Our target is the TPA1/OFD1-type prolyl 3,4-dihydroxylase N-terminal domain-containing protein from Gammaproteobacteria: MFPNLNDIDFKDEPYKFFSSSPNTDDKTISTWLDWFENQAPWRLVETDFYEQHEFSLLNMDLPECVSILAHEDTLNHVKSKVEELFNVRLSSNLEVIAHKLVKGQTIRIHNDFLNINDRETHRVLLQLNRNFDESNGGFLMIFKGKEPEDLVEIIEPISGSVQGFEISSESHHAVSTIHSGERYTVVYSFREIVND

Our starting binder is a 123-residue nanobody: EVQLVESGGGVVQPGGSLRLSCAASGFTFSIAAMYWYRQAAGIERELIASILLGGDTYYVDSVKGRFTISRDNSENTMYLQMNSLRAEDTGLYYCAAKEARGRGRFRASDAYWGQGTLVTVSS

Predicted starting complex, target first:
């Protein structure tokens, strides 16, 4: 079942986080990247601490070659796995946003936490990068606090790898500067159902 | 095995400039996070500038706009360009590093420390 999440490294520290090794075949990855590179409707988005290109996979008719990324079966599978790993119940209100970072772009240390009722509470990243090499940059960096010295873990965005984490006031992370190539990520955003 | 050697400290007048260097060996420099700390007399060390993997830089407010951290991976050397120096910048400046070990998913080490280089800003 896509994505294959059978080999998960889950940790509670510095906050609840999992990673999975890449296990999607290279031909499938190349098919998706060909569409992202040549056809996808990227739009530049700017926020207080980054700029990147984005589009929603849910707000368009996806071509068959990439439709699995947002297929109902895929969404239900990812949702169920997050519920199991984090021991939470998630609403059906979710987002699937593709991200592209290009040379010179970065995402500085932040936690994504919003003090609102219907906030994003869990995020899953599917990394899609052609022939990743460390000189490309784009590392996912994990911090135990908000300061640069709090760096505790570094994850290479190898194509087909998956990471997921809780979003809280403590969920500090960053993406290092892109030096060459382009960094593509499909982001699944979930919202916990809070029981009264 | 791991060595961090600072240099470039000295005596300078207010408004002057200095460039500090930190020569590193014993770890893979290109994937290390590098830091400058400073320690004034009677005060604990404070982090003042950071350069993370990929070259991303961070500064405390008291030095932002005056100091520039940089790195040269081909020389295994980190720098701190200090401009518009003030008396309160006087202190011992330390280089620190956290190396990453492993492949694909790296854990950052505890910090390694240099011996420090003295900067004195006085008229």
């Amino acid at each position: 079942m896509f994505p294959n999440l059978n080999d998960i490294d889950f940790k509670d520290e510095p906050y609840k986080f999992f990673s999975s090794s890449p296990n999607t075949d290279d031909k499938t990855i190349s098919t998706w990247l060909d569409w992202f590179e040549n056809q996808a409707p990227w739009r530049l988005v700017e926020t207080d601490f980054y700029e990147q290109h984005e589009f929603s996979l849910l707000n368009m008719d996806l071509p068959e070659c990439v439709s699995i990324l947002a297929h109902e079966d895929t969404l239900n599978h990812v949702k169920s796995k997050v519920e199991e790993l984090f021991n939470v119940r998630l609403s059906s209100n979710l987002e699937v946003i593709a991200h592209k970072l290009v040379k010179g772009q970065t995402i500085r240390i932040h936690n994504d936490f919003l003090n609102i009722n219907d906030r994003e509470t869990h995020r899953v990243l599917l990394q899609l990068n052609r022939n990743f090499d460390e000189s490309n940059g784009g590392f996912l960096m994990i911090f135990k606090g908000k300061e640069p010295e709090d760096l505790v873990e570094i994850i290479e965005p190898i194509s087909g790898s998956v990471q997921g984490f809780e979003i809280s006031s403590e969920s500090h992370h960053a993406v290092s500067t892109i030096h060459s190539g382009e960094r593509y990520t499909v982001v699944y955003s979930f919202r916990e159902i809070v029981n009264d | 095995e791991v060595q961090l050697v600072e240099s470039g400290g000295g005596v300078v007048q207010p408004g002057g400039s200095l460039r500090l260097s930190c020569a590193a060996s014993g770890f893979t420099f290109s994937i290390a996070a590098m830091y400058w700390y400073r320690q004034a007399a009677g005060i604990e060390r404070e982090l003042i500038a950071s350069i993370l993997l990929g070259g991303d830089t961070y500064y405390v407010d008291s030095v932002k706009g005056r100091f520039t951290i940089s790195r040269d991976n081909s020389e295994n050397t980190m720098y701190l360009q200090m401009n518009s120096l003030r008396a309160e910048d006087t202190g011992l400046y330390y280089c620190a590093a956290k190396e990453a070990r492993g492949r694909g998913r790296f854990r950052a080490s505890d910090a390694y420390w240099g011996q420090g280089t003295l900067v004195t800003v006085s008229s």

Let's walk around the site, numbering each chain sequentially. The binder's CDR3 runs along the target from Val152 to Glu156 and reaches a charged cluster of Asp9, Lys11 and Glu153. CDR2 covers the target's Met141 and Phe143 and meets the loops carrying Arg108 and Thr177. CDR1 and the framework contact the target around Glu134, Pro148 and Glu149.

Every structure and outcome here is a prediction, with no binding measurements behind it. Each variant is built from, and compared with, the best design so far, which we'll call the template.

## Variant 1: R105E

The binder's Arg105 forms salt bridges with target Asp9 and Glu153, hydrogen-bonds to Ser19 and rests against Lys11 and Phe17. R105E reverses its charge. Relative to the template, predicted binding deteriorates sharply. Glutamate only grazes target Ile154, probably because the two acids that held arginine now repel it.

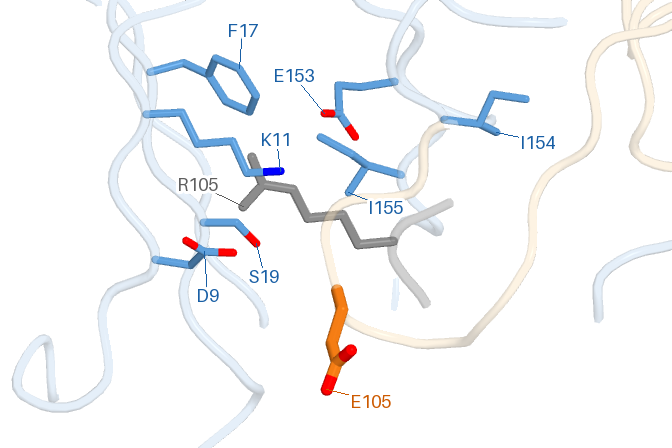
R105E, with the old side chain gray, the new one orange, and target residues including Asp9, Lys11 and Glu153 blue. Here and below, any dashes link polar atoms that lie close in one sampled model; only those that persist from model to model count as bonds in the text.

## Variant 2: R107E

R107E makes the same reversal at binder Arg107, which pairs with target Glu153 and lies near Lys11. The edit is predicted to enhance affinity, and it enters the template. Glutamate now pairs with Lys11 while sitting near Glu153. One attraction and one repulsion remain, so the contacts alone don't explain the gain.

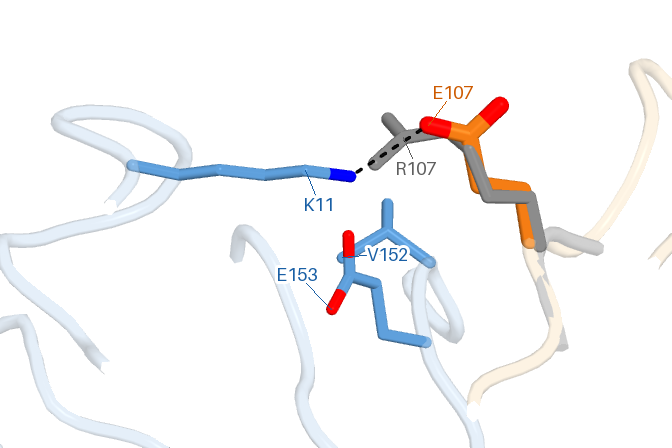
R107E beside target Lys11, Val152 and Glu153.

## Variant 3: Y58L

The binder's Tyr58 lies against target Arg108, Ile109 and Pro148 and hydrogen-bonds to the Ile109 backbone. With Y58L installed, we expect a far inferior binder. The model cannot place it reliably, so we have no new contacts to read. Leucine plausibly lacks the reach and flat surface to span these loops.

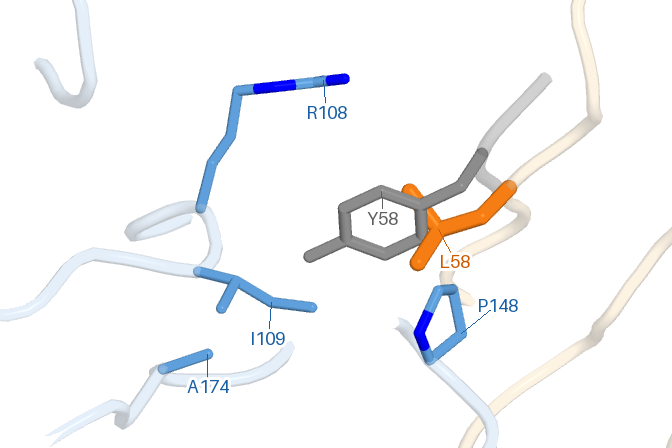
Y58L with target Arg108, Ile109 and Pro148.

## Variant 4: G54A/T57S/R105K

Binder Gly54 and Thr57 make backbone hydrogen bonds to target His179 and Arg108, respectively, while Arg105 occupies the charged cluster. Carrying G54A/T57S/R105K, the binder is impaired in predicted binding. Both backbone bonds survive, and lysine keeps both salt bridges, but binder Tyr58 loses its bond to target Ile109. Lysine also leaves target Phe17, so arginine may offer more than charge, though we can't separate the three edits.

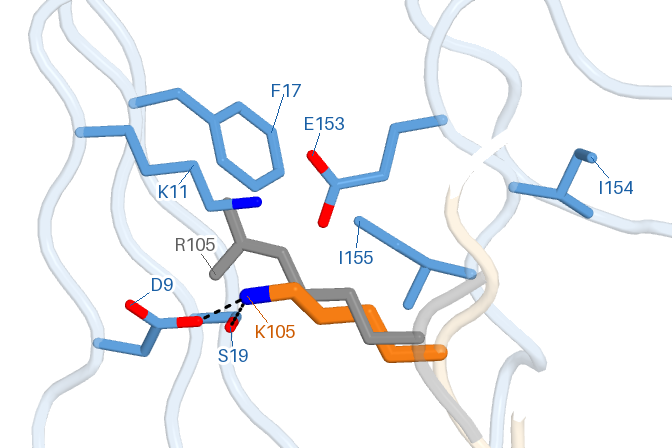
R105K among target Asp9, Phe17, Ser19 and Glu153.

## Variant 5: F106R

F106R replaces a binder phenylalanine that leans on target Ile154 and Glu156 and pairs backbones with Ile154. Computed binding improves, and this becomes the template. Arginine keeps the Ile154 contacts and adds salt bridges to target Glu134 and Glu156. Matching that acidic patch probably outweighs the lost bridge between binder Glu107 and target Lys11.

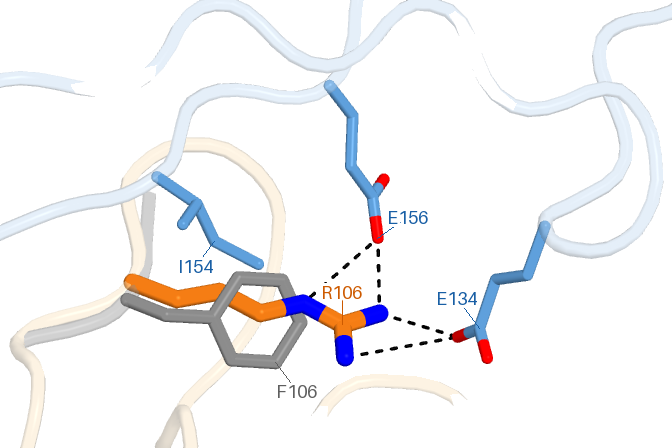
F106R with target Glu134, Ile154 and Glu156.

## Variant 6: G54L/G104N/R106F

Here binder Gly54 bonds through its backbone to target Thr177, Gly104 does so to Glu156, and Arg106 holds its two salt bridges. G54L/G104N/R106F is predicted to reduce affinity greatly. Leu54 reaches target Ser135 and His179, but Asn104 has no stable partner and Phe106 only brushes the target. Phenylalanine fitted here earlier, which suggests that the glycine replacements help dislodge CDR3.

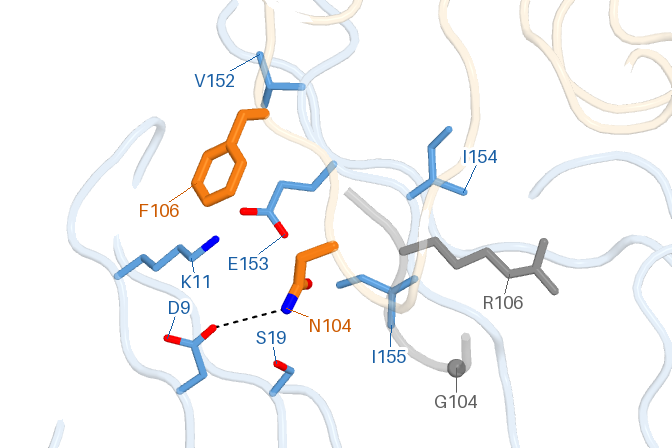
R106F and G104N near target Lys11 and Val152 to Ile155, with the old binder laid onto the new pose.

## Variant 7: Y35L/L53Y/D56G/R106L

Now consider Y35L/L53Y/D56G/R106L. The binder's Tyr35 touches target Pro148 and Glu149; its Leu53 covers Phe139, Met141 and Ile154; its Asp56 bonds to Thr106 and Thr177; and its Arg106 bridges the acidic patch. With these edits installed, it is expected to prove a much poorer binder. No trustworthy pose emerges. Removing several polar contacts together may be responsible, but no single edit can be blamed.

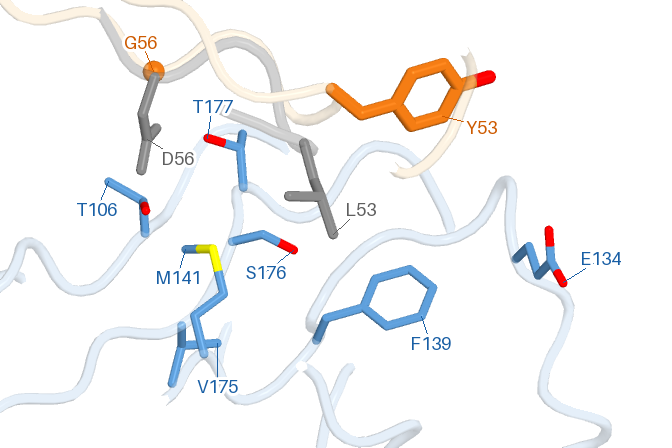
L53Y and D56G laid onto the earlier design's pose, near target Thr106, Phe139, Met141 and Thr177.

## Variant 8: D56Y/T57M/A100M

Binder Asp56 bonds to those two target threonines, Thr57 bonds through its backbone to target Arg108, and Ala100 touches target Ile154. Carrying D56Y/T57M/A100M, the binder is improved in modelled binding, and all three edits go forward.

Tyr56 lies against target Arg108, Ile109 and Met141, with hydrogen bonds to Ile109 and Thr177. Met100 covers target Leu151 and Ile154, while Met57 has no lasting contact. Extra nonpolar burial may explain the gain, even as binder Tyr58 gives up contacts, but the credit belongs to the set.

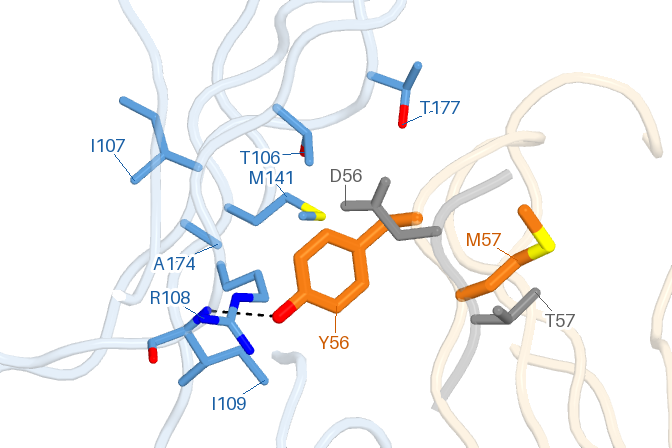
D56Y and T57M with target Arg108, Ile109, Met141 and Thr177.

## Variant 9: G104N

G104N now appears alone, at a binder glycine whose backbone bonds to both the backbone and side chain of target Glu156. Relative to the template, predicted binding deteriorates. Asparagine keeps only the backbone pairing, and CDR2 loses bonds to target His179 and Thr177. Glycine may permit a loop shape that asparagine strains.

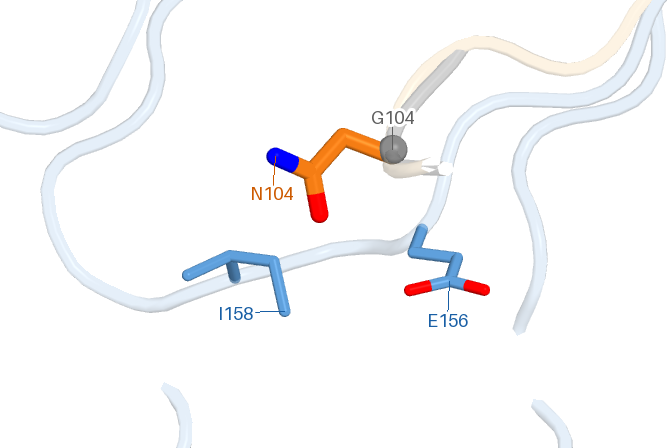
G104N beside target Glu156 and Ile158.

## Variant 10: Y56R

Y56R replaces the binder ring nestled against target Arg108, Ile109 and Met141. The prediction marks it as strongly affinity-reducing. The new arginine touches only Arg108, and tyrosine's hydrogen bonds are gone. Bringing two positive charges together probably compounds the lost packing.

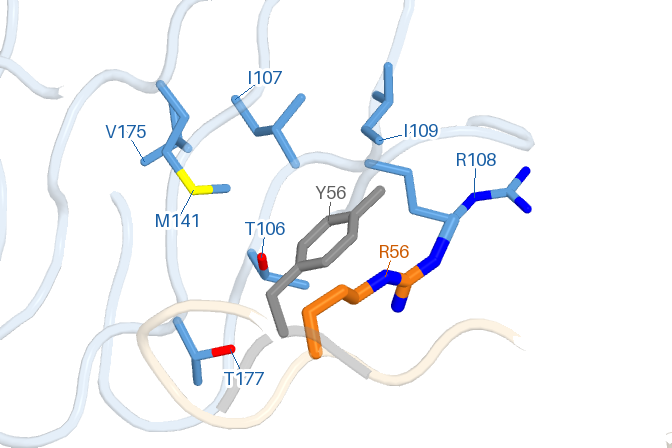
Y56R with target Arg108, Ile109 and Met141.

## Variant 11: A108L

The binder's Ala108 sits against target Val152, and their backbones hydrogen-bond. With A108L installed, the model gives us a far inferior binder. Leucine keeps that bond and also touches target Leu151 and Glu153, yet binder Tyr35 loses its packing against target Pro148, and Gly55 its bond to target Thr177. The added bulk may shift the whole nanobody, so local contact can come at a distant cost.

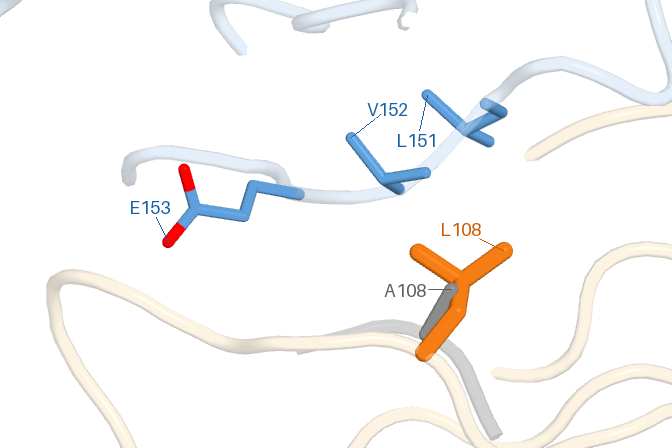
A108L against target Leu151, Val152 and Glu153.

## Variant 12: Y56I/K98Y/R105Y

Binder Tyr56 lies by target Ile109, Lys98 bonds to the target backbone at Glu149 and Leu151, and Arg105 bridges target Asp9 and Glu153. Carrying Y56I/K98Y/R105Y, the binder is severely impaired in computed binding. Ile56 just contacts target Ser176, and Tyr98 just Glu149. Tyr105 hydrogen-bonds to target Lys11 and Glu153 but cannot form salt bridges. Each position surrenders something, so all may contribute.

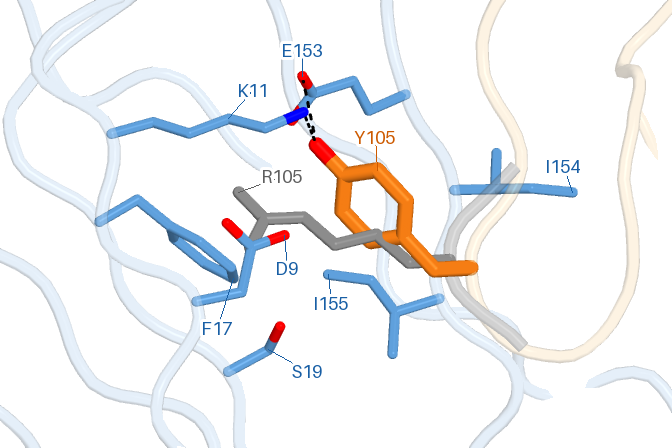
R105Y among target Asp9, Lys11, Glu153 and Ile155.

## Variant 13: E107R

In this template, binder Glu107 again pairs with target Lys11, close to Glu153. E107R restores the starting residue. Predicted binding persists essentially unchanged, and the template keeps glutamate. Arginine sits near Lys11 without regaining its bridge to Glu153. The earlier preference for glutamate seems to depend on the surrounding design.

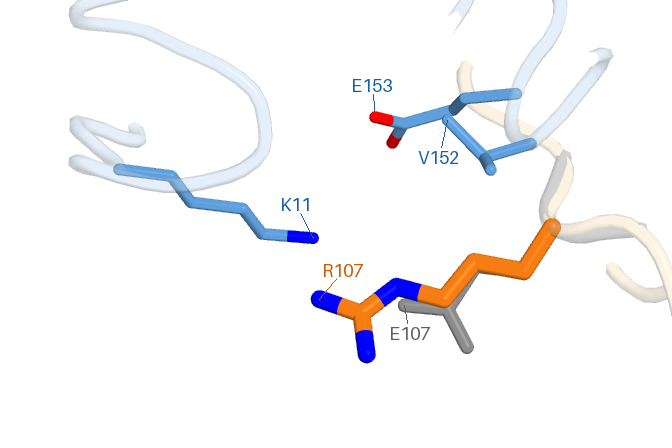
E107R beside target Lys11, Val152 and Glu153.

## Variant 14: L52F

L52F enlarges binder Leu52, which rests on target Met141, Phe143 and Pro148. The edit is computed to be affinity-reducing. Phenylalanine touches the same three residues, while binder Tyr56 loses contact with Met141. Perhaps leucine already fills this hydrophobic patch and the ring crowds its neighbours.

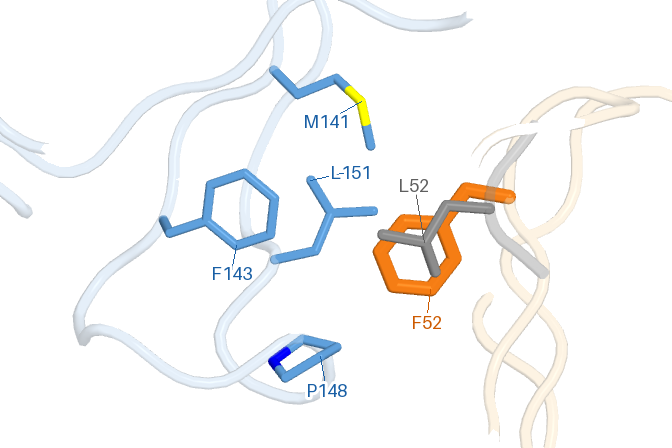
L52F against target Met141, Phe143 and Pro148.

## Variant 15: G54Q/Y56D/R106Y/E107R

Binder Gly54 now skims target His179, and Tyr56 lies against target Arg108, Ile109 and Met141. In CDR3, Arg106 bridges target Glu134 and Glu156, and Glu107 pairs with target Lys11. With G54Q/Y56D/R106Y/E107R installed, we expect a superior binder, and it becomes the template.

Gln54 bonds to the backbone of target Glu134 and rests on His179. Asp56 hydrogen-bonds to target Thr177. Tyr106 lies along target Ile154 and bonds to Glu156, while Arg107 sits near target Lys11. The new hydrogen bonds may offset the lost salt bridges. E107R alone is roughly neutral, but the other contributions remain entangled.

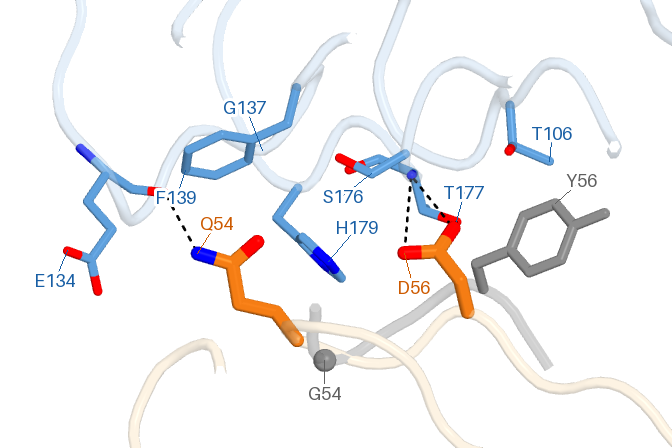
Y56D and G54Q with target Glu134, Ser176, Thr177 and His179.

## Variant 16: S30R/I31L/R105N/Y106E

Binder Ser30 and Ile31 both contact target Glu134, Arg105 holds the charged cluster, and Tyr106 bonds to target Glu156. Carrying S30R/I31L/R105N/Y106E, the binder is greatly impaired in predicted binding. Arg30 gains a salt bridge to Glu134, which Leu31 hardly reaches. Asn105 keeps the bond to target Ser19 but neither salt bridge, and Glu106 loses target Glu156. Those CDR3 losses likely outweigh the new pair.

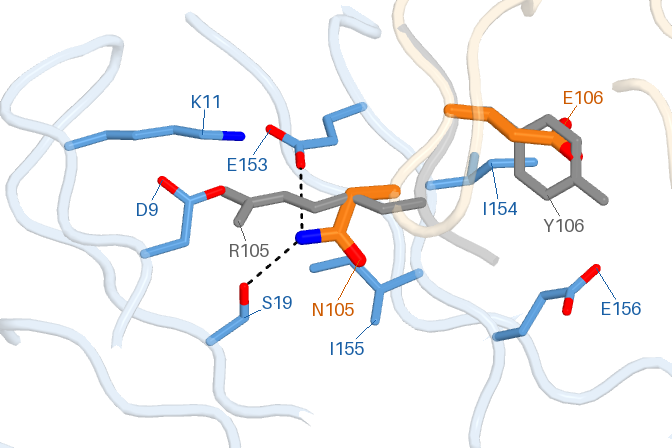
R105N and Y106E near target Asp9, Ser19, Glu153 and Glu156.

## Variant 17: L53P

L53P alters the binder leucine covering target Phe139, Met141 and Ile154. Modelled binding stays about level, so the template keeps leucine. Proline touches target Leu151 and Ile154, while binder Leu52 picks up Met141 and Gln54 picks up Phe139. Neighbours appear to compensate, although CDR1 loses contacts with target Glu134.

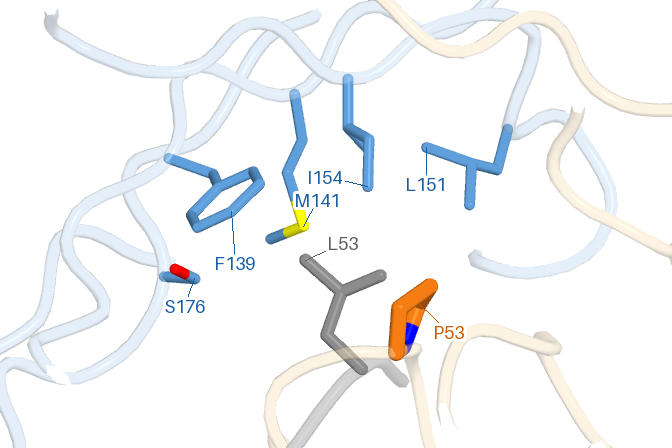
L53P with target Phe139, Met141, Leu151 and Ile154.

## Variant 18: S50R/G104F/R105K/A108Y

Binder Ser50 touches target Pro148, Gly104 and Ala108 pair with the target backbone at Glu156 and Val152, and Arg105 bridges its two acids. S50R/G104F/R105K/A108Y is predicted to cut affinity sharply. The model finds no dependable pose. Enlarging three small residues probably obstructs close approach, consistent with G104N and A108L, though the edits aren't isolated here.

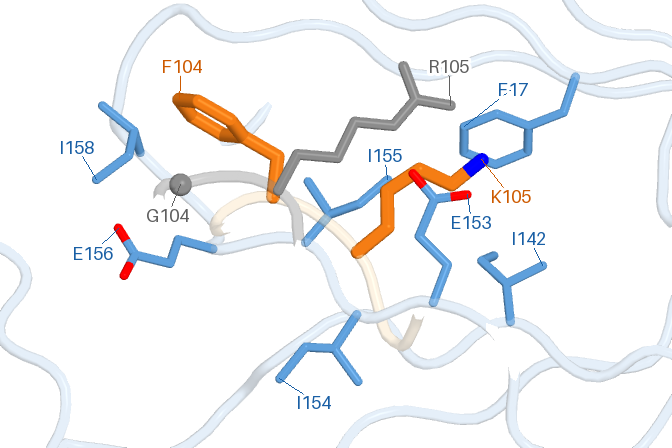
R105K and G104F laid onto the earlier design's pose, near target Phe17, Glu153 and Glu156.

## What this target wants

The best design overall is variant 15: EVQLVESGGGVVQPGGSLRLSCAASGFTFSIAAMYWYRQAAGIERELIASILLQGDMYYVDSVKGRFTISRDNSENTMYLQMNSLRAEDTGLYYCAAKEMRGRGRYRASDAYWGQGTLVTVSS

It differs from the start by G54Q/T57M/A100M/F106Y. Its predicted binding is far better, and its interface is modelled with confidence.

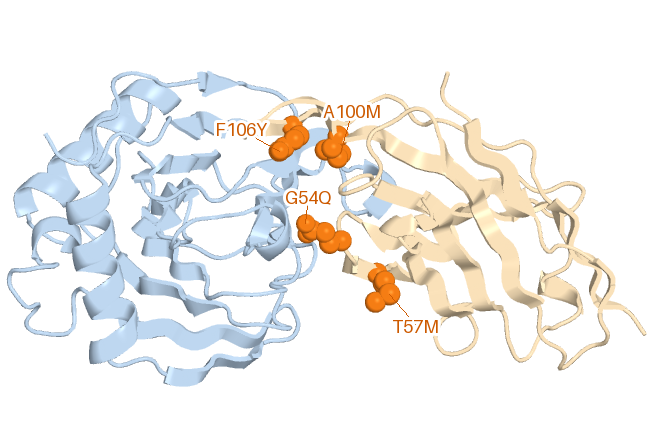
The whole final complex, with the target pale blue, the binder pale orange, and side chains that differ from the start as orange spheres.

So what do the predictions favor? First, a CDR3 lying close along target Val152 to Glu156, with binder Gly104 and Ala108 kept small and Arg105 reaching target Asp9 and Glu153. Every variant replacing that arginine ranks lower, although only the charge reversal is tested alone. At binder position 106, the favored designs carry arginine or tyrosine, which can both lie on target Ile154 and bond to Glu156. Position 107 tolerates either charge.

Second, they favor a CDR2 with leucine at 52, tyrosine at 58, and leucine or proline at 53 covering the hydrophobic surface. Position 56 can use aspartate for hydrogen bonds or tyrosine for packing. Binder Gln54 and Met100 extend the interface, though each arrives with other edits, and Tyr35, Tyr37 and Lys98 supply hydrogen bonds around target Glu149.

Finally, the predictions argue against an acid at binder position 105, arginine at 56, leucine at 58, and extra bulk at 52, 104 or 108.